Scientist: The surface this nanobody covers is mostly loop, flanked by helices, on a YARHG domain-containing protein from Ciceribacter.

The target is: MLTIVVPLCAVTSEQVFAQDYDRMSCDELWYERNAIYAAKGYCFKTDRARSVFGRACFPPFGKLTRNETQRVNLIEQWERYYGCR

The starting binder is: QVQLVESGGGLVQAGGSLRLSCAASGRTSSIDSMGWFRQAQGKEREFVATIVWSDGSTYYTNSVKGRFTISRDDATNTVYLQMNSLKPEDTAIYYCAADTDARRDYVVGPEFFDYWGQGTQVTVSS

Backbone model:
């Protein structure tokens, strides 16, 4: 049995989220990925996304920064690893 | 597979109109959404308009709202872009694109559309 006391000291919120992704369910990973796009004006088509984020759809219409793209790619890797929908 | 064939591009004076057509063939039952993107010389490909196949929902980039209309003809699996009140800044190669992934939650971002036409040039002179 391993007890790890992890300090809350994170360099950036992105590093904290990256560590958290490997412990998230498929629904949590889906939410985290789409929340990034929602903040950037993503135009959602599925009923699931629209029910949570609305239609959104404003500039820059889902264009991500480099850091945001890296976060999305990491989340997608975990979604694939778990066999998410 | 899905094949997309565009038509209707050309040279038009500012204030004029054009109608682009995009005929889809192949496994068209797999199409979840379709749209138009454009790429001006020296710029990134950008979202213009999309239509969700299941419910007919439409989305437009801000600069074309009120001037452009996306529509579809289910019988021929064809999508149209009616472009009115054209401006020189609308000059670009216009691409038809199709998204065949029902799990994908979004309808913008050109890197996420699976199939693309060859593009048709639209040139708007002043």
């Amino acid at each position: 049995m391993l007890t790890i006391v992890v300090p809350l000291c994170a360099v950036t919120s992105e590093q904290v989220f990256a560590q958290d992704y490997d412990r998230m369910s498929c629904d949590e990973l889906w939410y985290e990925r789409n929340a990034i796009y929602a903040a950037k004006g993503y135009c959602f088509k599925t009923d699931r996304a629209r029910s949570v984020f609305g239609r959104a759809c404003f500039p820059p219409f889902g264009k991500l920064t480099r850091n945001e793209t890296q976060r999305v790619n990491l989340i997608e890797q975990w979604e694939r690893y778990y066999g998410c929908r | 597979q899905v094949q997309l064939v565009e038509s209707g591009g050309g040279l038009v004076q500012a204030g004029g109109s054009l109608r682009l057509s995009c005929a889809a063939s192949g496994r068209t039952s797999s199409i979840d959404s379709m749209g138009w993107f454009r790429q001006a010389q020296g710029k990134e490909r950008e979202f213009v308009a999309t239509i969700v196949w299941s419910d007919g929902s439409t989305y437009y980039t801000n600069s074309v709202k009120g001037r452009f209309t996306i529509s579809r003809d289910d019988a021929t699996n064809t999508v149209y872009l009616q472009m009115n009140s054209l401006k020189p800044e609308d000059t670009a190669i216009y691409y038809c694109a199709a998204d065949t992934d029902a799990r994908r939650d979004y309808v913008v971002g050109p890197e996420f559309f699976d199939y693309w036409g060859q593009g048709t040039q639209v040139t708007v002179s002043s």

Colleague: Every structure and binding outcome here is computed, not measured. Numbering runs sequentially along each chain, without an antibody scheme.

Scientist: The first step is V52G with Y59K, in CDR2. Val52 rests against target Lys45; Tyr59 contacts target Cys43, Arg55 and Cys57 and hydrogen-bonds to Arg50 and the Phe44 backbone. Does this variant enhance predicted binding?

Colleague: No, it reduces predicted binding. No reliable pose emerges, but lost packing at either position could be responsible.

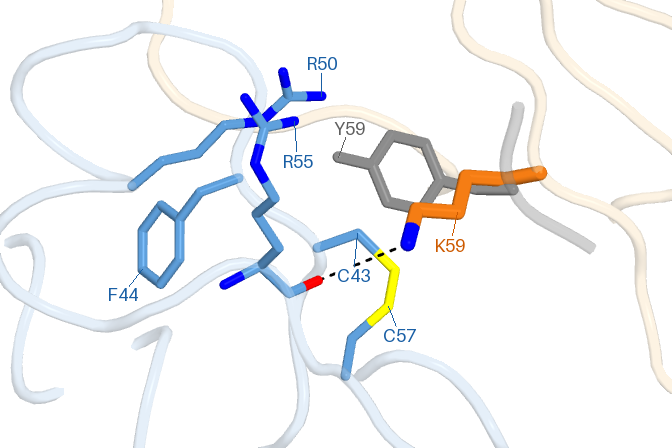
Y59K near target Cys43, Phe44 and Arg50, with the old side chain gray, the new one orange and target residues blue. In every panel, a dashed line is a polar contact in that particular model; the description keeps to bonds found in a majority of the models.

Scientist: V52D puts an acid beside target Lys45, and R103E changes a CDR3 arginine that grazes target Arg85. Is the binder expected to bind better?

Colleague: No, it is predicted to be far worse, with no dependable placement. Although the charges look complementary, position 52 may need a nonpolar side chain.

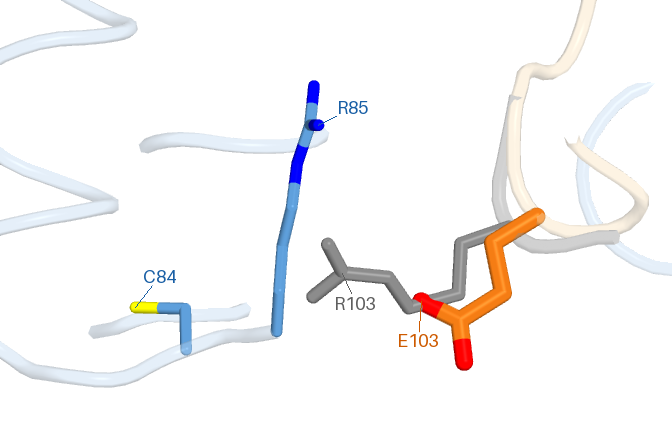
R103E beside target Cys84 and Arg85.

Scientist: Now R103E comes with V108A, trimming a valine that lies against target Tyr42, Cys43 and Phe61. What consequence do you predict for engagement?

Colleague: Probably stronger engagement, making this the running best. Glu103 only grazes target Arg85, and Ala108 target Phe61, which binder Val107 now contacts. Less charge repulsion or less crowding could explain it. R103E is tolerated here, which casts suspicion on V52D earlier.

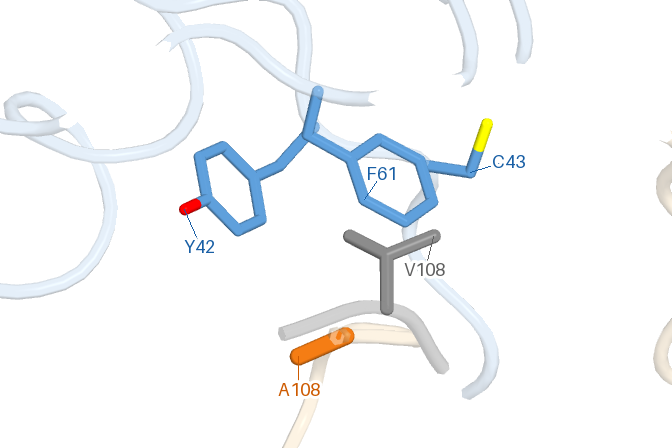
V108A beside target Tyr42, Cys43 and Phe61.

Scientist: Val107 touches target Phe61 and shares a backbone hydrogen bond with target Cys43, while Ala108 makes little contact. In the model, does V107G with A108V tighten or loosen the complex?

Colleague: It loosens the modelled complex greatly, leaving the pose uncertain. Glycine may make that bonded backbone too flexible, and the restored valine may add crowding.

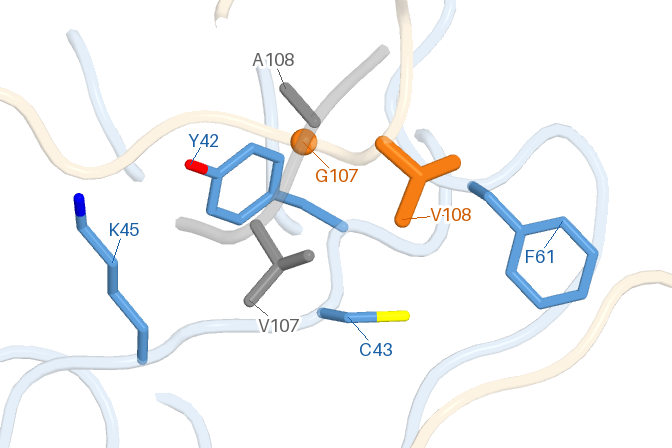
V107G and A108V near target Tyr42, Cys43, Lys45 and Phe61.

Scientist: Arg104 hydrogen-bonds through its backbone to target Lys45. Asp105 nestles against target Trp30, Asn34 and Thr46, hydrogen-bonding to each. How do you rate R104Q with D105Y?

Colleague: It hurts badly in the prediction, and no convincing complex forms. Tyrosine is plausibly too large for that polar niche, though R104Q may contribute.

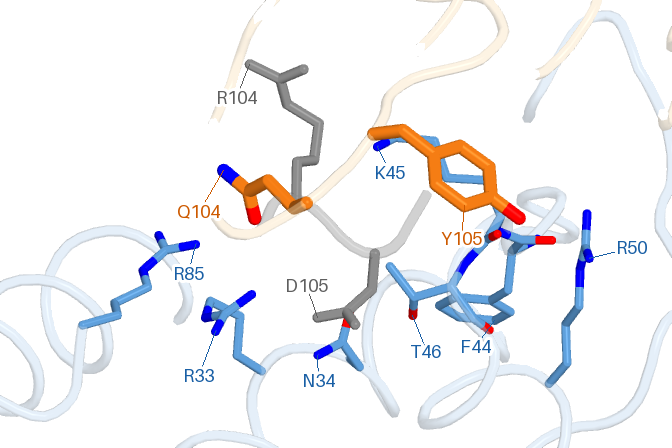
D105Y and R104Q, overlaid on the earlier pose, near target Asn34, Lys45 and Thr46.

Scientist: D105S shortens that aspartate. Y106V replaces a ring that hydrogen-bonds to target Tyr37 and sits among target Tyr37, Tyr42 and Phe44. Is the pair predicted to give tighter binding, and so worth synthesizing?

Colleague: No, it is expected to bind far worse. Ser105 keeps a backbone bond to target Lys45 but loses the niche's hydrogen bonds. Val106 still touches the aromatic cluster without bonding to target Tyr37. Packing alone seems insufficient.

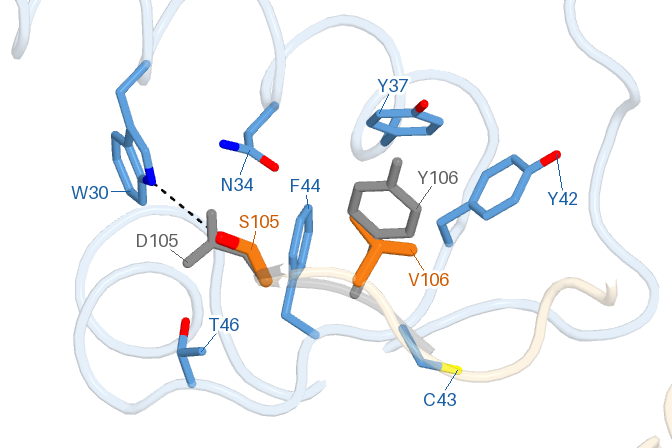
D105S and Y106V among target Trp30, Asn34, Tyr37 and Phe44.

Scientist: Next come V52L and A108G. Val52 now only brushes target Lys45 and Arg50, as Ala108 does target Phe61. Does this variant enhance binding in the model?

Colleague: Yes, it enhances predicted binding, and both edits join the running best. Leu52 lies against target Lys45, which gains a salt bridge from binder Asp99, while Gly108 skims target Tyr42 and Phe61. Leucine may reach the lysine's hydrocarbon stem better, but its effect isn't isolated.

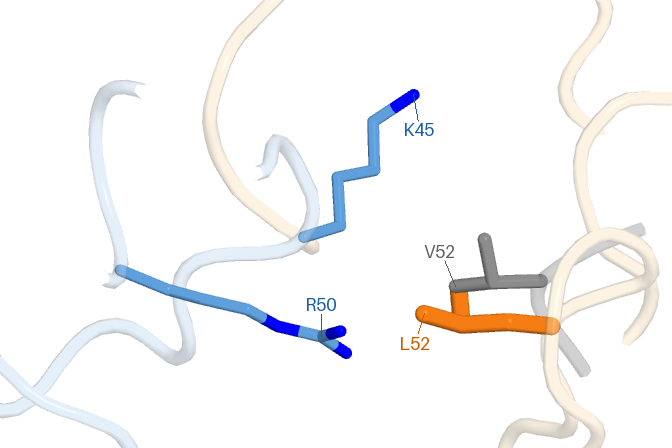
V52L beside target Lys45 and Arg50.

Scientist: Val107 now contacts target Cys43 and Lys45, and Gly109 scarcely reaches target Tyr42 and Phe61. What should V107N with G109P do to engagement?

Colleague: Probably strengthen it, so both are carried forward. Asn107 keeps the backbone bond to target Cys43, and Pro109 settles against both aromatic rings. Binder Phe47 gains contact with target Cys43 and Cys57, though binder Tyr59 loses its bond to target Arg50. Proline may supply nonpolar surface while stiffening the loop.

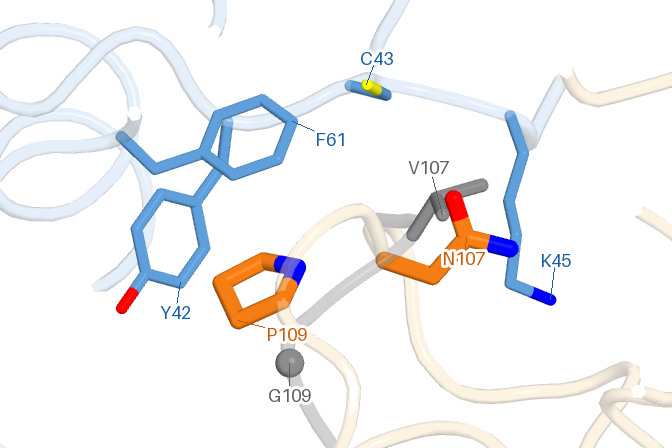
V107N and G109P near target Tyr42, Cys43, Lys45 and Phe61.

Scientist: Leu52 leans on target Lys45, and Phe112 on target Tyr42. Does L52F with F112Y tighten or loosen the modelled complex?

Colleague: It loosens it sharply in the model, with no trustworthy pose. Either the bulky ring at 52 or the added hydroxyl at 112 might fit poorly.

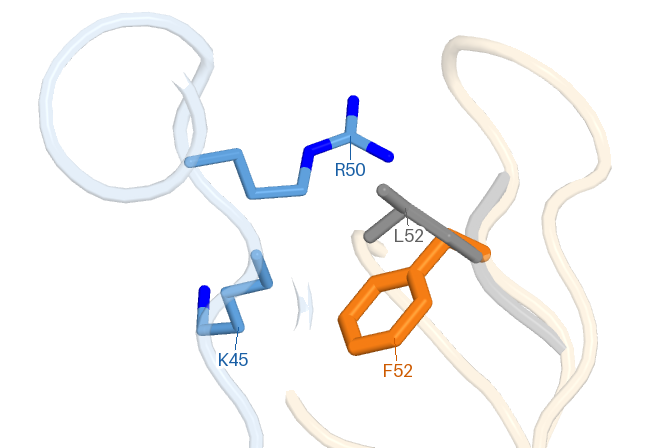
L52F, overlaid on the earlier pose, beside target Lys45 and Arg50.

Scientist: Asp32, in CDR1, forms a salt bridge with target Lys45. Arg104 offers that lysine a backbone bond but brings positive charge close. Does D32E with R104G help, hurt or neither?

Colleague: It is predicted to hurt severely, leaving the binder's placement unresolved. Glycine may slacken CDR3 despite removing repulsion, or glutamate may be too long.

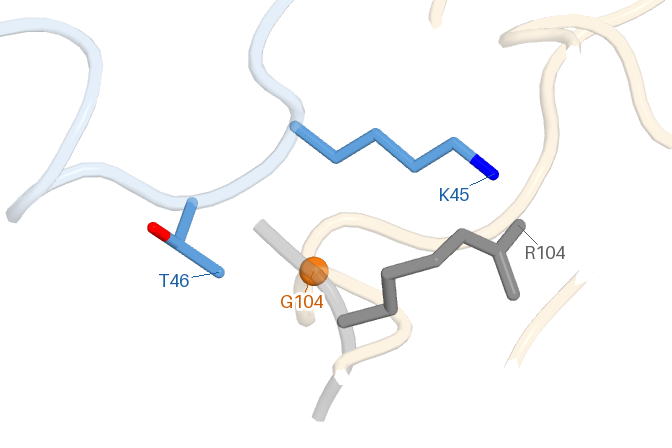
R104G beside target Lys45 and Thr46.

Scientist: Y106N and N107I change the tyrosine in the target's aromatic cluster and the asparagine bonded to target Cys43. Is tighter binding predicted, so that this variant is worth making?

Colleague: No, it is predicted to bind much worse. Ile107 retains the backbone bond. Asn106 hydrogen-bonds to target Asn34 instead of Tyr37 and loses target Tyr42, so the missing ring seems the likelier cause.

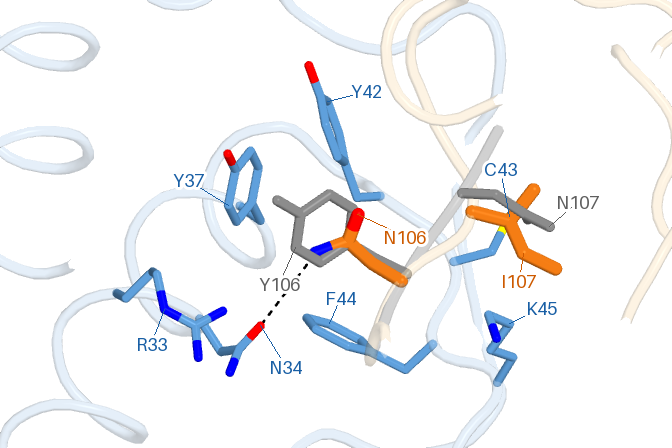
Y106N and N107I among target Asn34, Tyr37, Tyr42 and Cys43.

Scientist: Tyr59 bonds to the target's Phe44 backbone, and Asp105 fills the polar niche. Is computed binding better with Y59H and D105M?

Colleague: No, the prediction is far worse, without a credible pose. Histidine has less reach than tyrosine, and methionine cannot reproduce aspartate's hydrogen bonds; either could matter.

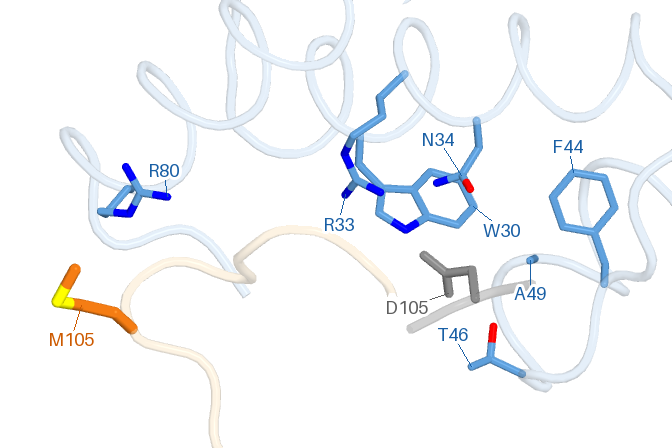
D105M, overlaid on the earlier pose, among target Trp30, Asn34 and Thr46.

Scientist: Y59H now comes with D55N, which neutralizes an aspartate salt-bridged to target Arg50. What do you expect for engagement?

Colleague: Probably much weaker engagement, and the pose is unreliable. Every replacement of Tyr59 so far accompanies a setback, suggesting it matters, although the lost charge could too.

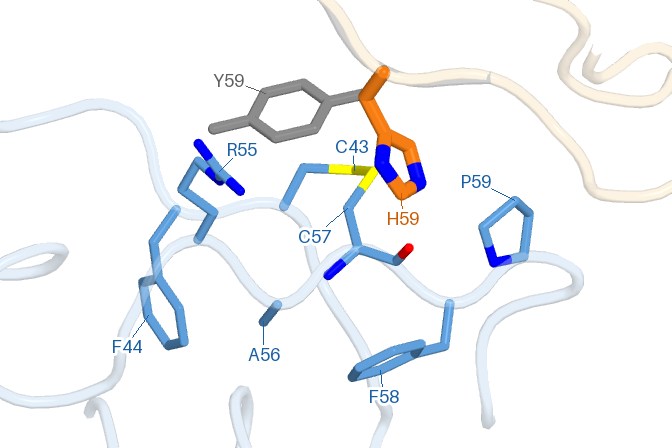
Y59H, overlaid on the earlier pose, near target Cys43, Phe44, Arg55 and Cys57.

Scientist: Binder Tyr106 and Phe112 both touch target Tyr42. Does Y106T with F112R tighten or loosen the modelled complex?

Colleague: It loosens the computed complex drastically. The new contacts are uncertain, but removing both rings probably leaves the target's aromatic cluster poorly covered.

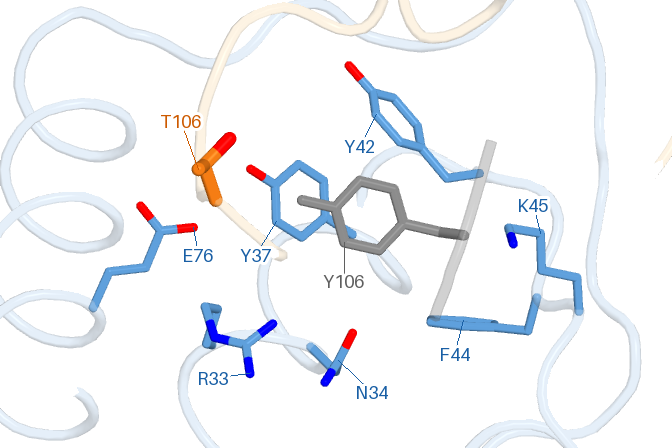
Y106T, overlaid on the earlier pose, among target Tyr37, Tyr42 and Phe44.

Scientist: Binder Asp32 and Asp99 each form a salt bridge with target Lys45. How would you rate D32S with D99G?

Colleague: It hurts predicted binding greatly, and no clear pose results. The lysine likely needs some negative charge beside it.

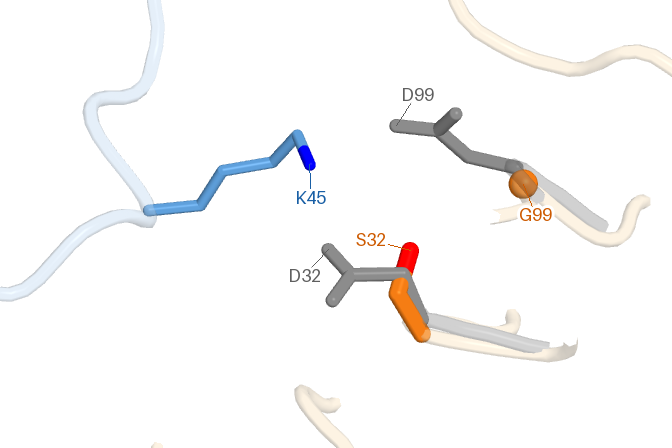
D32S and D99G around target Lys45.

Scientist: D32N neutralizes one of those acids, and L52V shortens the leucine against the same lysine. Is this expected to repay synthesis with tighter binding?

Colleague: Probably not; predicted binding looks about the same, so the running best stays. Asn32 hydrogen-bonds to target Lys45, and Val52 still rests against it. With binder Asp99 present, a neutral partner at 32 may suffice.

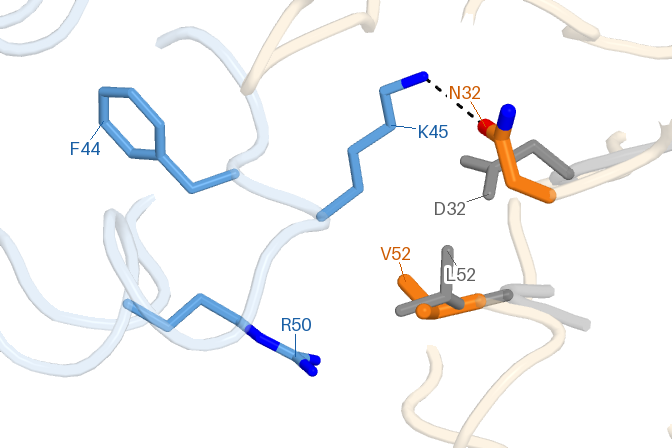
L52V and D32N near target Phe44, Lys45 and Arg50.

Scientist: L52N makes the side chain against target Lys45 polar, and Y106D replaces the ring in the aromatic cluster with an acid. Does this variant enhance modelled binding?

Colleague: No, it greatly reduces predicted binding, with no settled placement. Both edits plausibly sacrifice nonpolar packing.

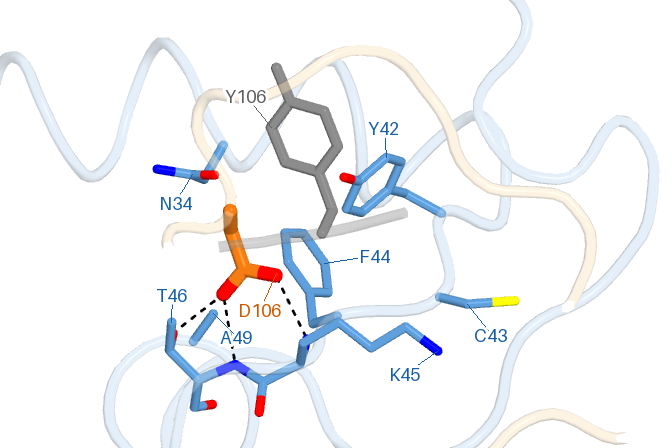
Y106D near target Asn34, Tyr42 and Phe44.

Scientist: Which design is best overall?

Colleague: The one carrying V52L, R103E, V107N, V108G and G109P. It is predicted to bind far better than the start, with a confidently modelled interface in which Glu103 forms a salt bridge with target Arg85.

Its sequence is: QVQLVESGGGLVQAGGSLRLSCAASGRTSSIDSMGWFRQAQGKEREFVATILWSDGSTYYTNSVKGRFTISRDDATNTVYLQMNSLKPEDTAIYYCAADTDAERDYNGPPEFFDYWGQGTQVTVSS

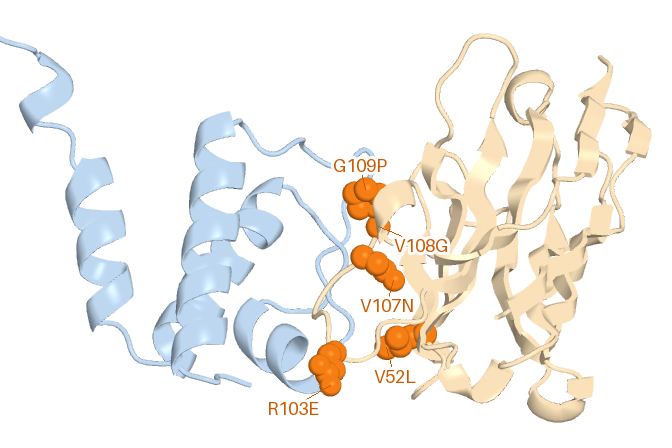
The final complex, with the target pale blue, the binder pale orange and side chains that differ from the start as orange spheres.

Scientist: What does this target want from a binder?

Colleague: Since the edits come in pairs, individual preferences are inferences. The predictions favor surrounding target Lys45 with an acid at binder position 99, aspartate or asparagine at 32, and leucine or valine at 52. They favor binder Asp105 in the polar niche, Tyr106 and Phe112 on the aromatic cluster, Tyr59 against the target loop, and acids at 55 and 103 facing target arginines. Further along CDR3, they favor a backbone bond from 107 to target Cys43, a small residue at 108 and proline at 109.

They argue against removing those aromatic rings, replacing Asp105, stripping both acids from around the lysine, putting glycine at 104 or 107, or making 52 polar, aromatic or glycine.